Our target was the large ribosomal subunit protein bL21 from a Planctomycetota bacterium. The site was a largely hydrophobic surface of strands and adjoining loops, which an 81-residue minibinder covered with its second and third helices.

The target had this sequence: MYAVVVDGNKQFVVKAGDVVELDLRHLEPESKLELDRVLLLSNDGKVTIGQPVVAGAKVLATLLEITSEKTRIMKYRRRKNYIRRKGHRQYFSKVRIDEIVVPVA

The binder started from this one: GIMEEIERLANLGMPESREEFEAAAKLLVLMLEEKLRRAREGGDEEEIRRVEREVERNLMRIGMFITRFYARSEAKLAAAQ

The two are predicted to dock like this:
Amino acid sequence: MYAVVVDGNKQFVVKAGDVVELDLRHLEPESKLELDRVLLLSNDGKVTIGQPVVAGAKVLATLLEITSEKTRIMKYRRRKNYIRRKGHRQYFSKVRIDEIVVPVA
Amino acid sequence: GIMEEIERLANLGMPESREEFEAAAKLLVLMLEEKLRRAREGGDEEEIRRVEREVERNLMRIGMFITRFYARSEAKLAAAQ
């Protein structure tokens, strides 16, 4: 069983037990969260397509930690003939997928 | 096959084609699941991983098509009012 979910501008194919990095949330570690924008889900071959979301479906997750990744941003200053390097750190919310809640038919 | 159904899904965008879109999306998902199941029955770990990546990529495409289909339908409905 898996689902395709949306959080912010990103899509994820998820199943229970997965660990994914989402856009940063200001939540305490061990906080519960729900991803309710499920575009499709497949439950043992029973496929449900959203319109655009599957009503009643949600993905339950637990915040594990905040992670960061340093990204190098290159800016070219052609007017002054030099390259300026700028460090940039992006933060993410690392979560564990606990359960995919399927709507009751 | 799969590429043909991907193209079909990408070209559906009219409000009156909702049932056709949903049927095509379901069929494509089932075709992807069948391809993965057959690859796993084959037992070649490298082939399995290749098919798993293909299936994930195409599932994400279907998600984008769902989003786009309903966004286009909403814009068309708004323009008609």

All structures and outcomes here were predicted by a model, and none was checked by experiment. Each mutant was compared with the parent sequence, meaning the best design up to that point.

## Mutant 1: S73M

S73M, in the binder's helix 3, was computed to be favorable and entered the parent sequence. Neither side chain kept a steady contact with the target, so the interface offered no explanation. Methionine generally suits a helix better than serine, which may have helped.

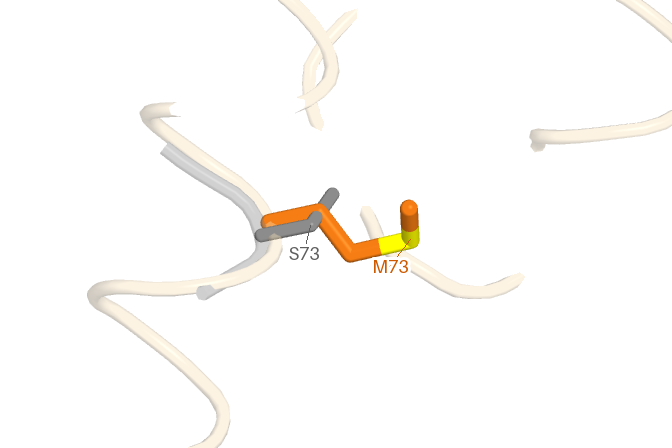
S73M, with the old side chain gray and the new one orange; target residues, blue in other close-ups, were too distant to draw. Only one of the repeated predictions is pictured each time, with dashes for its possible hydrogen bonds; the text counts only contacts that most of the models share.

## Mutant 2: M64L

M64L, also in helix 3, came out neutral and was not kept. Both residues made a backbone hydrogen bond to target Q11, an interaction that need not depend on the side chain.

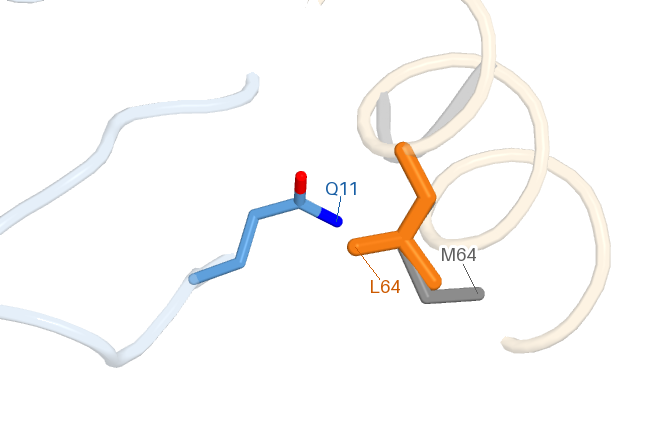
M64L beside target Q11.

## Mutant 3: L12E

In helix 1, L12E was computed to be favorable, and it joined S73M in the parent sequence. Contacts did not account for the gain, since neither residue steadily touched the target. Perhaps a charged side chain suited this part of the binder better than a hydrophobic one.

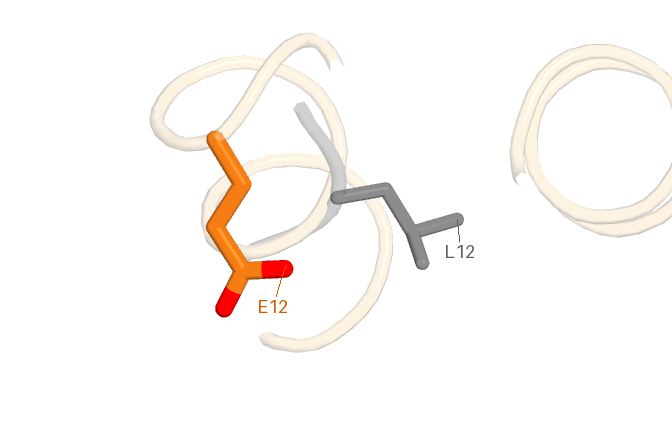
L12E, with the old binder laid onto the new pose and no target residue near enough to draw.

## Mutant 4: E33Q

The helix 2 change E33Q made no appreciable difference and was dropped. Glutamate had hydrogen-bonded to target Y2 and S42. Glutamine kept S42 but traded Y2 for contact with D44 and a bond to the G45 backbone. Among other shifts, binder E56 picked up a hydrogen bond to target Y2, possibly compensating.

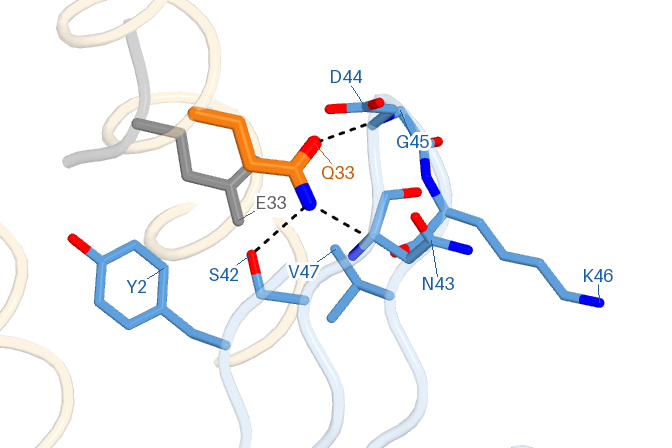
E33Q with target Y2 and the stretch from S42 to V47.

## Mutant 5: L30I

L30I was computed to be neutral, so leucine stayed. It had rested against target V47 from helix 2, whereas isoleucine only grazed that residue. A looser hydrophobic contact was apparently tolerable.

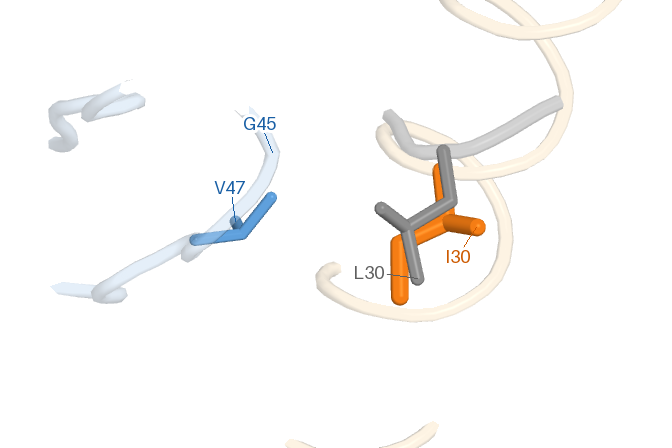
L30I near target G45 and V47.

## Mutant 6: T67E

The computed effect of T67E, in helix 3, was unfavorable, and it was discarded. Threonine had only brushed target L39; glutamate lay against it, hydrogen-bonded to Q11 and formed a salt bridge with R37. However, binder M60 lost its backbone bond to target Q11 and its packing against F12 and V13. The new polar contacts may have cost more than they returned.

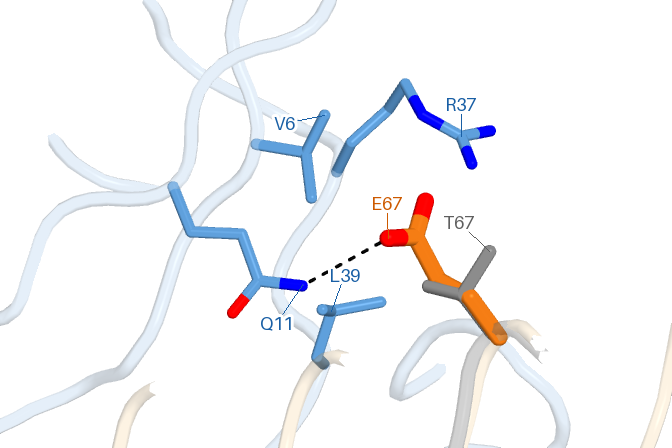
T67E among target V6, Q11, R37 and L39.

## Mutant 7: E22K

Reversing a helix 2 charge with E22K left the prediction about level, and glutamate remained. It had touched target I49 and hydrogen-bonded to Q51, while lysine simply leaned on Q51. Binder K26 also lost target I49, suggesting that these contacts were dispensable.

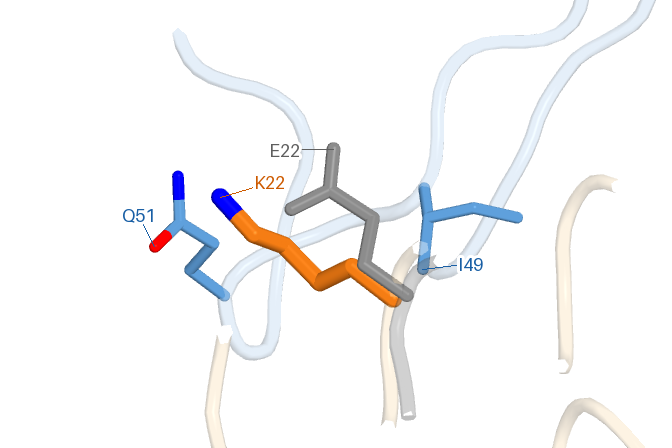
E22K alongside target I49 and Q51.

## Mutant 8: K26R

K26R was computed to be neutral and was set aside. From helix 2, lysine had lain across target V47 and I49. Arginine lost I49 but kept V47 and hydrogen-bonded to its backbone, plausibly an even exchange.

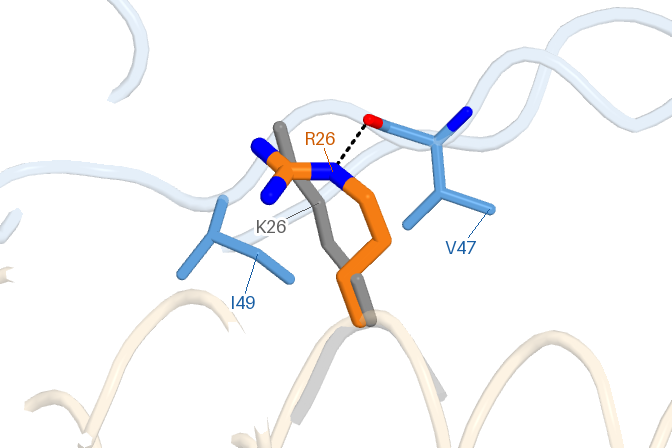
K26R with target V47 and I49.

## Mutant 9: Y70L

Y70L, in helix 3, was computed to be strongly unfavorable and was rejected. Like tyrosine, leucine met target Q51 and P52, and binder R18 even gained a hydrogen bond to Q51. But binder I62 lost target L40, and binder I66 lost P52. Aromatic rings pack well against proline, and this one may have kept the helix seated.

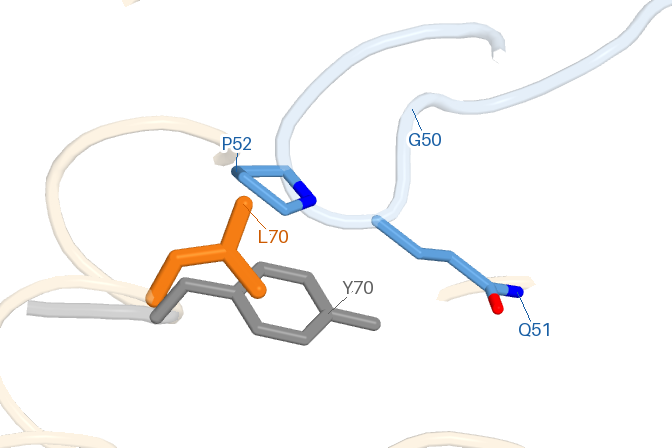
Y70L at target G50, Q51 and P52.

## Mutant 10: R18L

A neutral result for R18L, in helix 2, left the parent sequence unchanged. Arginine had only skimmed target Q51, and leucine found no lasting partner. Binder I62 again lost target L40, so that loss alone was unlikely to explain the Y70L result.

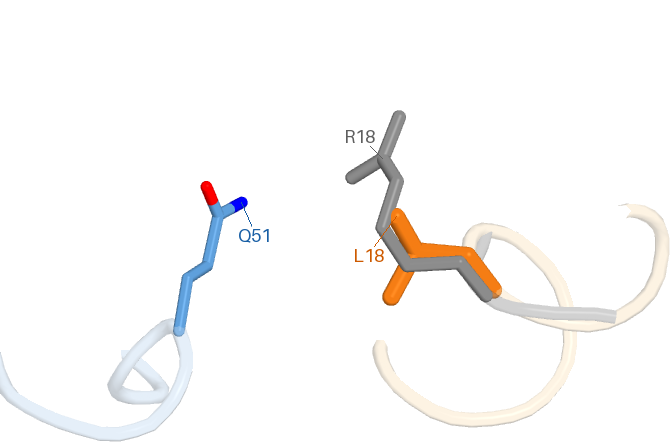
R18L near target Q51.

## Mutant 11: A25S

Adding a hydroxyl with A25S was computed to be unfavorable, and alanine was retained. Both residues sat against target I49 from helix 2, so no lost contact explained it. A polar group was probably a poor match for that hydrophobic neighbor.

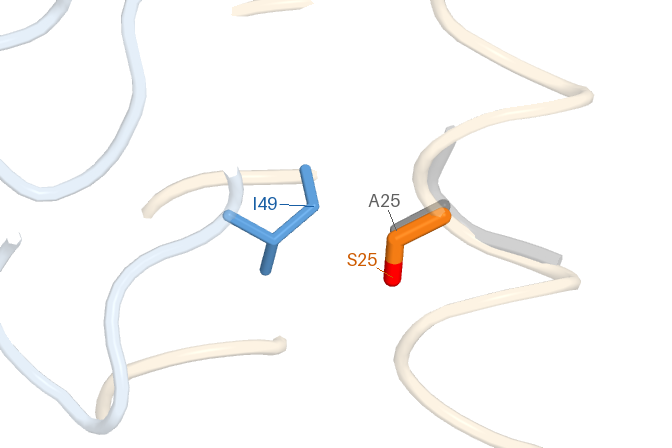
A25S beside target I49.

## Mutant 12: L59I

For L59I, in helix 3, the computed outcome was unfavorable, so leucine stayed. It had spanned target Y2 and V13, while isoleucine reached only Y2, and binder I62 slipped off target L40. Branching closer to the backbone seemingly gave the wrong shape to bridge both residues.

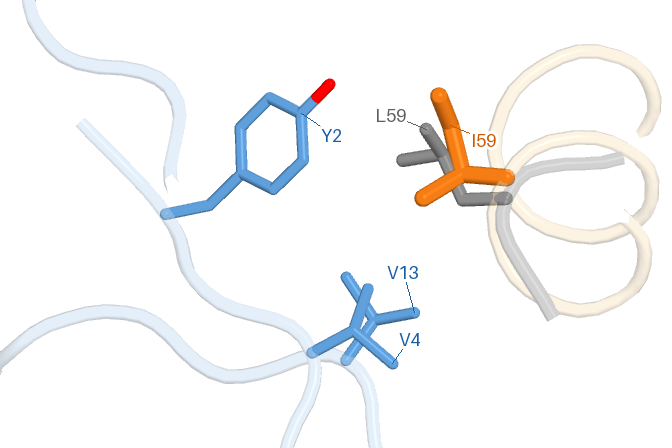
L59I with target Y2, V4 and V13.

## Mutant 13: L30G

Removing a side chain with L30G was computed to be unfavorable and was not adopted. Contact with target V47 vanished, and binder I62 left target L40, although binder R18 settled against target Q51. Unlike the tolerated isoleucine, glycine offered no hydrophobic bulk and may also have loosened helix 2.

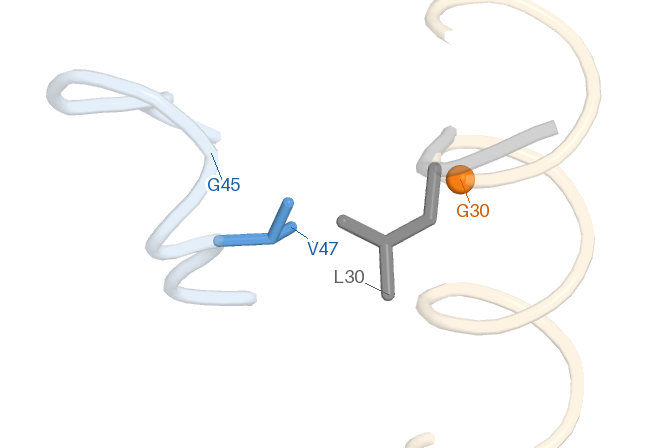
L30G near target G45 and V47.

## Mutant 14: M64I

M64I was computed to be neutral, and methionine remained. The backbone hydrogen bond to target Q11 survived, as it had with leucine, suggesting that side-chain shape mattered little here.

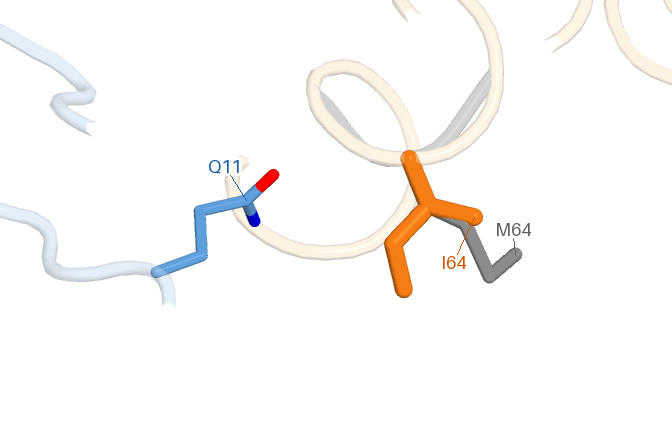
M64I beside target Q11.

## Mutant 15: K26T

K26T made essentially no difference and was not carried forward. The shorter, uncharged threonine held target V47 but let go of I49. Taken with K26R, this implied that neither the positive charge nor the reach to I49 was essential.

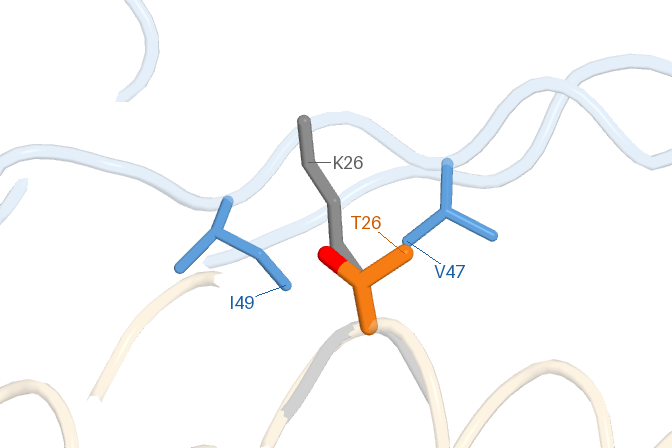
K26T with target V47 and I49.

## Mutant 16: M60I

In helix 3, M60I was computed to be unfavorable and was dropped. Isoleucine still touched target Q11 and V13 but missed F12, and binder positions 60 and 64 both lost their backbone bonds to Q11. The longer, flexible methionine may have let the helix settle where those bonds could form.

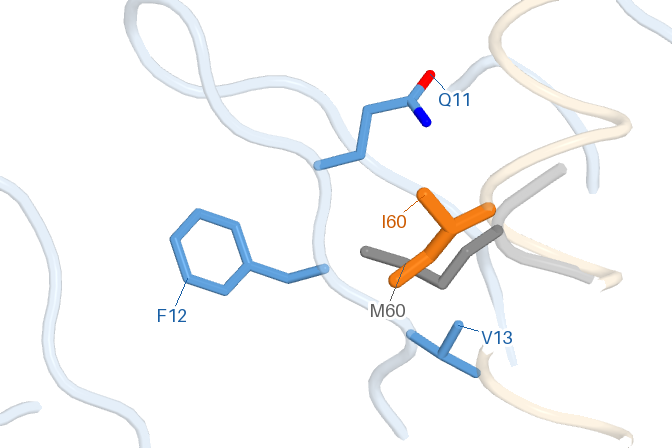
M60I at target Q11, F12 and V13.

## Mutant 17: Y70N

Y70N gave an unfavorable computed result, and tyrosine stayed. Asparagine kept target P52 and exchanged packing against Q51 for a hydrogen bond to the G50 backbone. As with leucine, binder I62 and I66 lost target L40 and P52, respectively, again suggesting that the ring supported neighboring contacts.

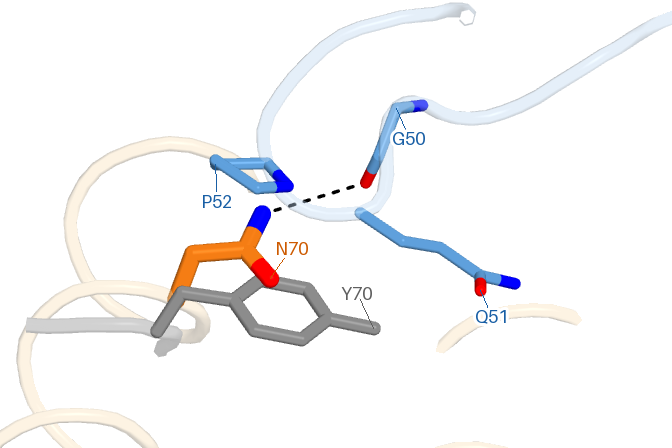
Y70N at target G50, Q51 and P52.

## The resulting design

The best design overall carried L12E and S73M and was computed to be favorable relative to the start, with a confidently predicted interface.

Its sequence was: GIMEEIERLANEGMPESREEFEAAAKLLVLMLEEKLRRAREGGDEEEIRRVEREVERNLMRIGMFITRFYARMEAKLAAAQ

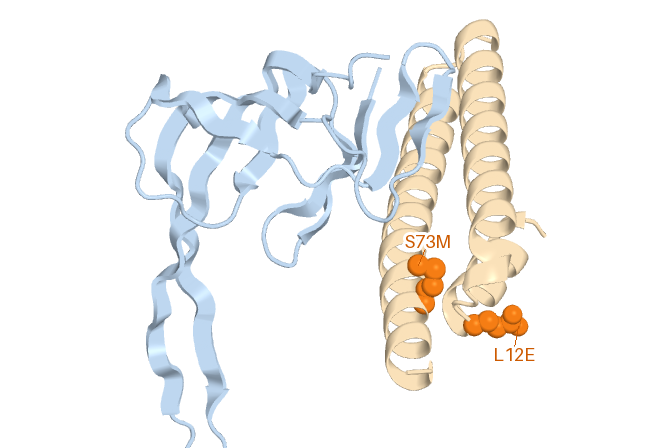
The final complex, with the target pale blue, the binder pale orange and the side chains from L12E and S73M as orange spheres.

So what did this target want from a binder? Both gains came at positions without steady target contacts, and the predictions favored preserving the existing, largely hydrophobic interface. On binder helix 3, that meant an aromatic Y70 against target Q51 and P52, a flexible M60 across Q11, F12 and V13, and L59 bridging Y2 and V13. On helix 2, it meant a small, nonpolar A25 against target I49 and hydrophobic bulk at position 30 near V47. Binder V29, I62 and I66 also made hydrophobic contacts but were never varied.

Binder positions 18, 22, 26, 33 and 64 tolerated the changes tried without benefiting. The predictions disfavored removing the ring at 70 and placing isoleucine at 59 or 60, serine at 25, glycine at 30 or glutamate at 67. On this surface, a new hydrogen bond or salt bridge was no guarantee of better predicted binding when existing packing was lost.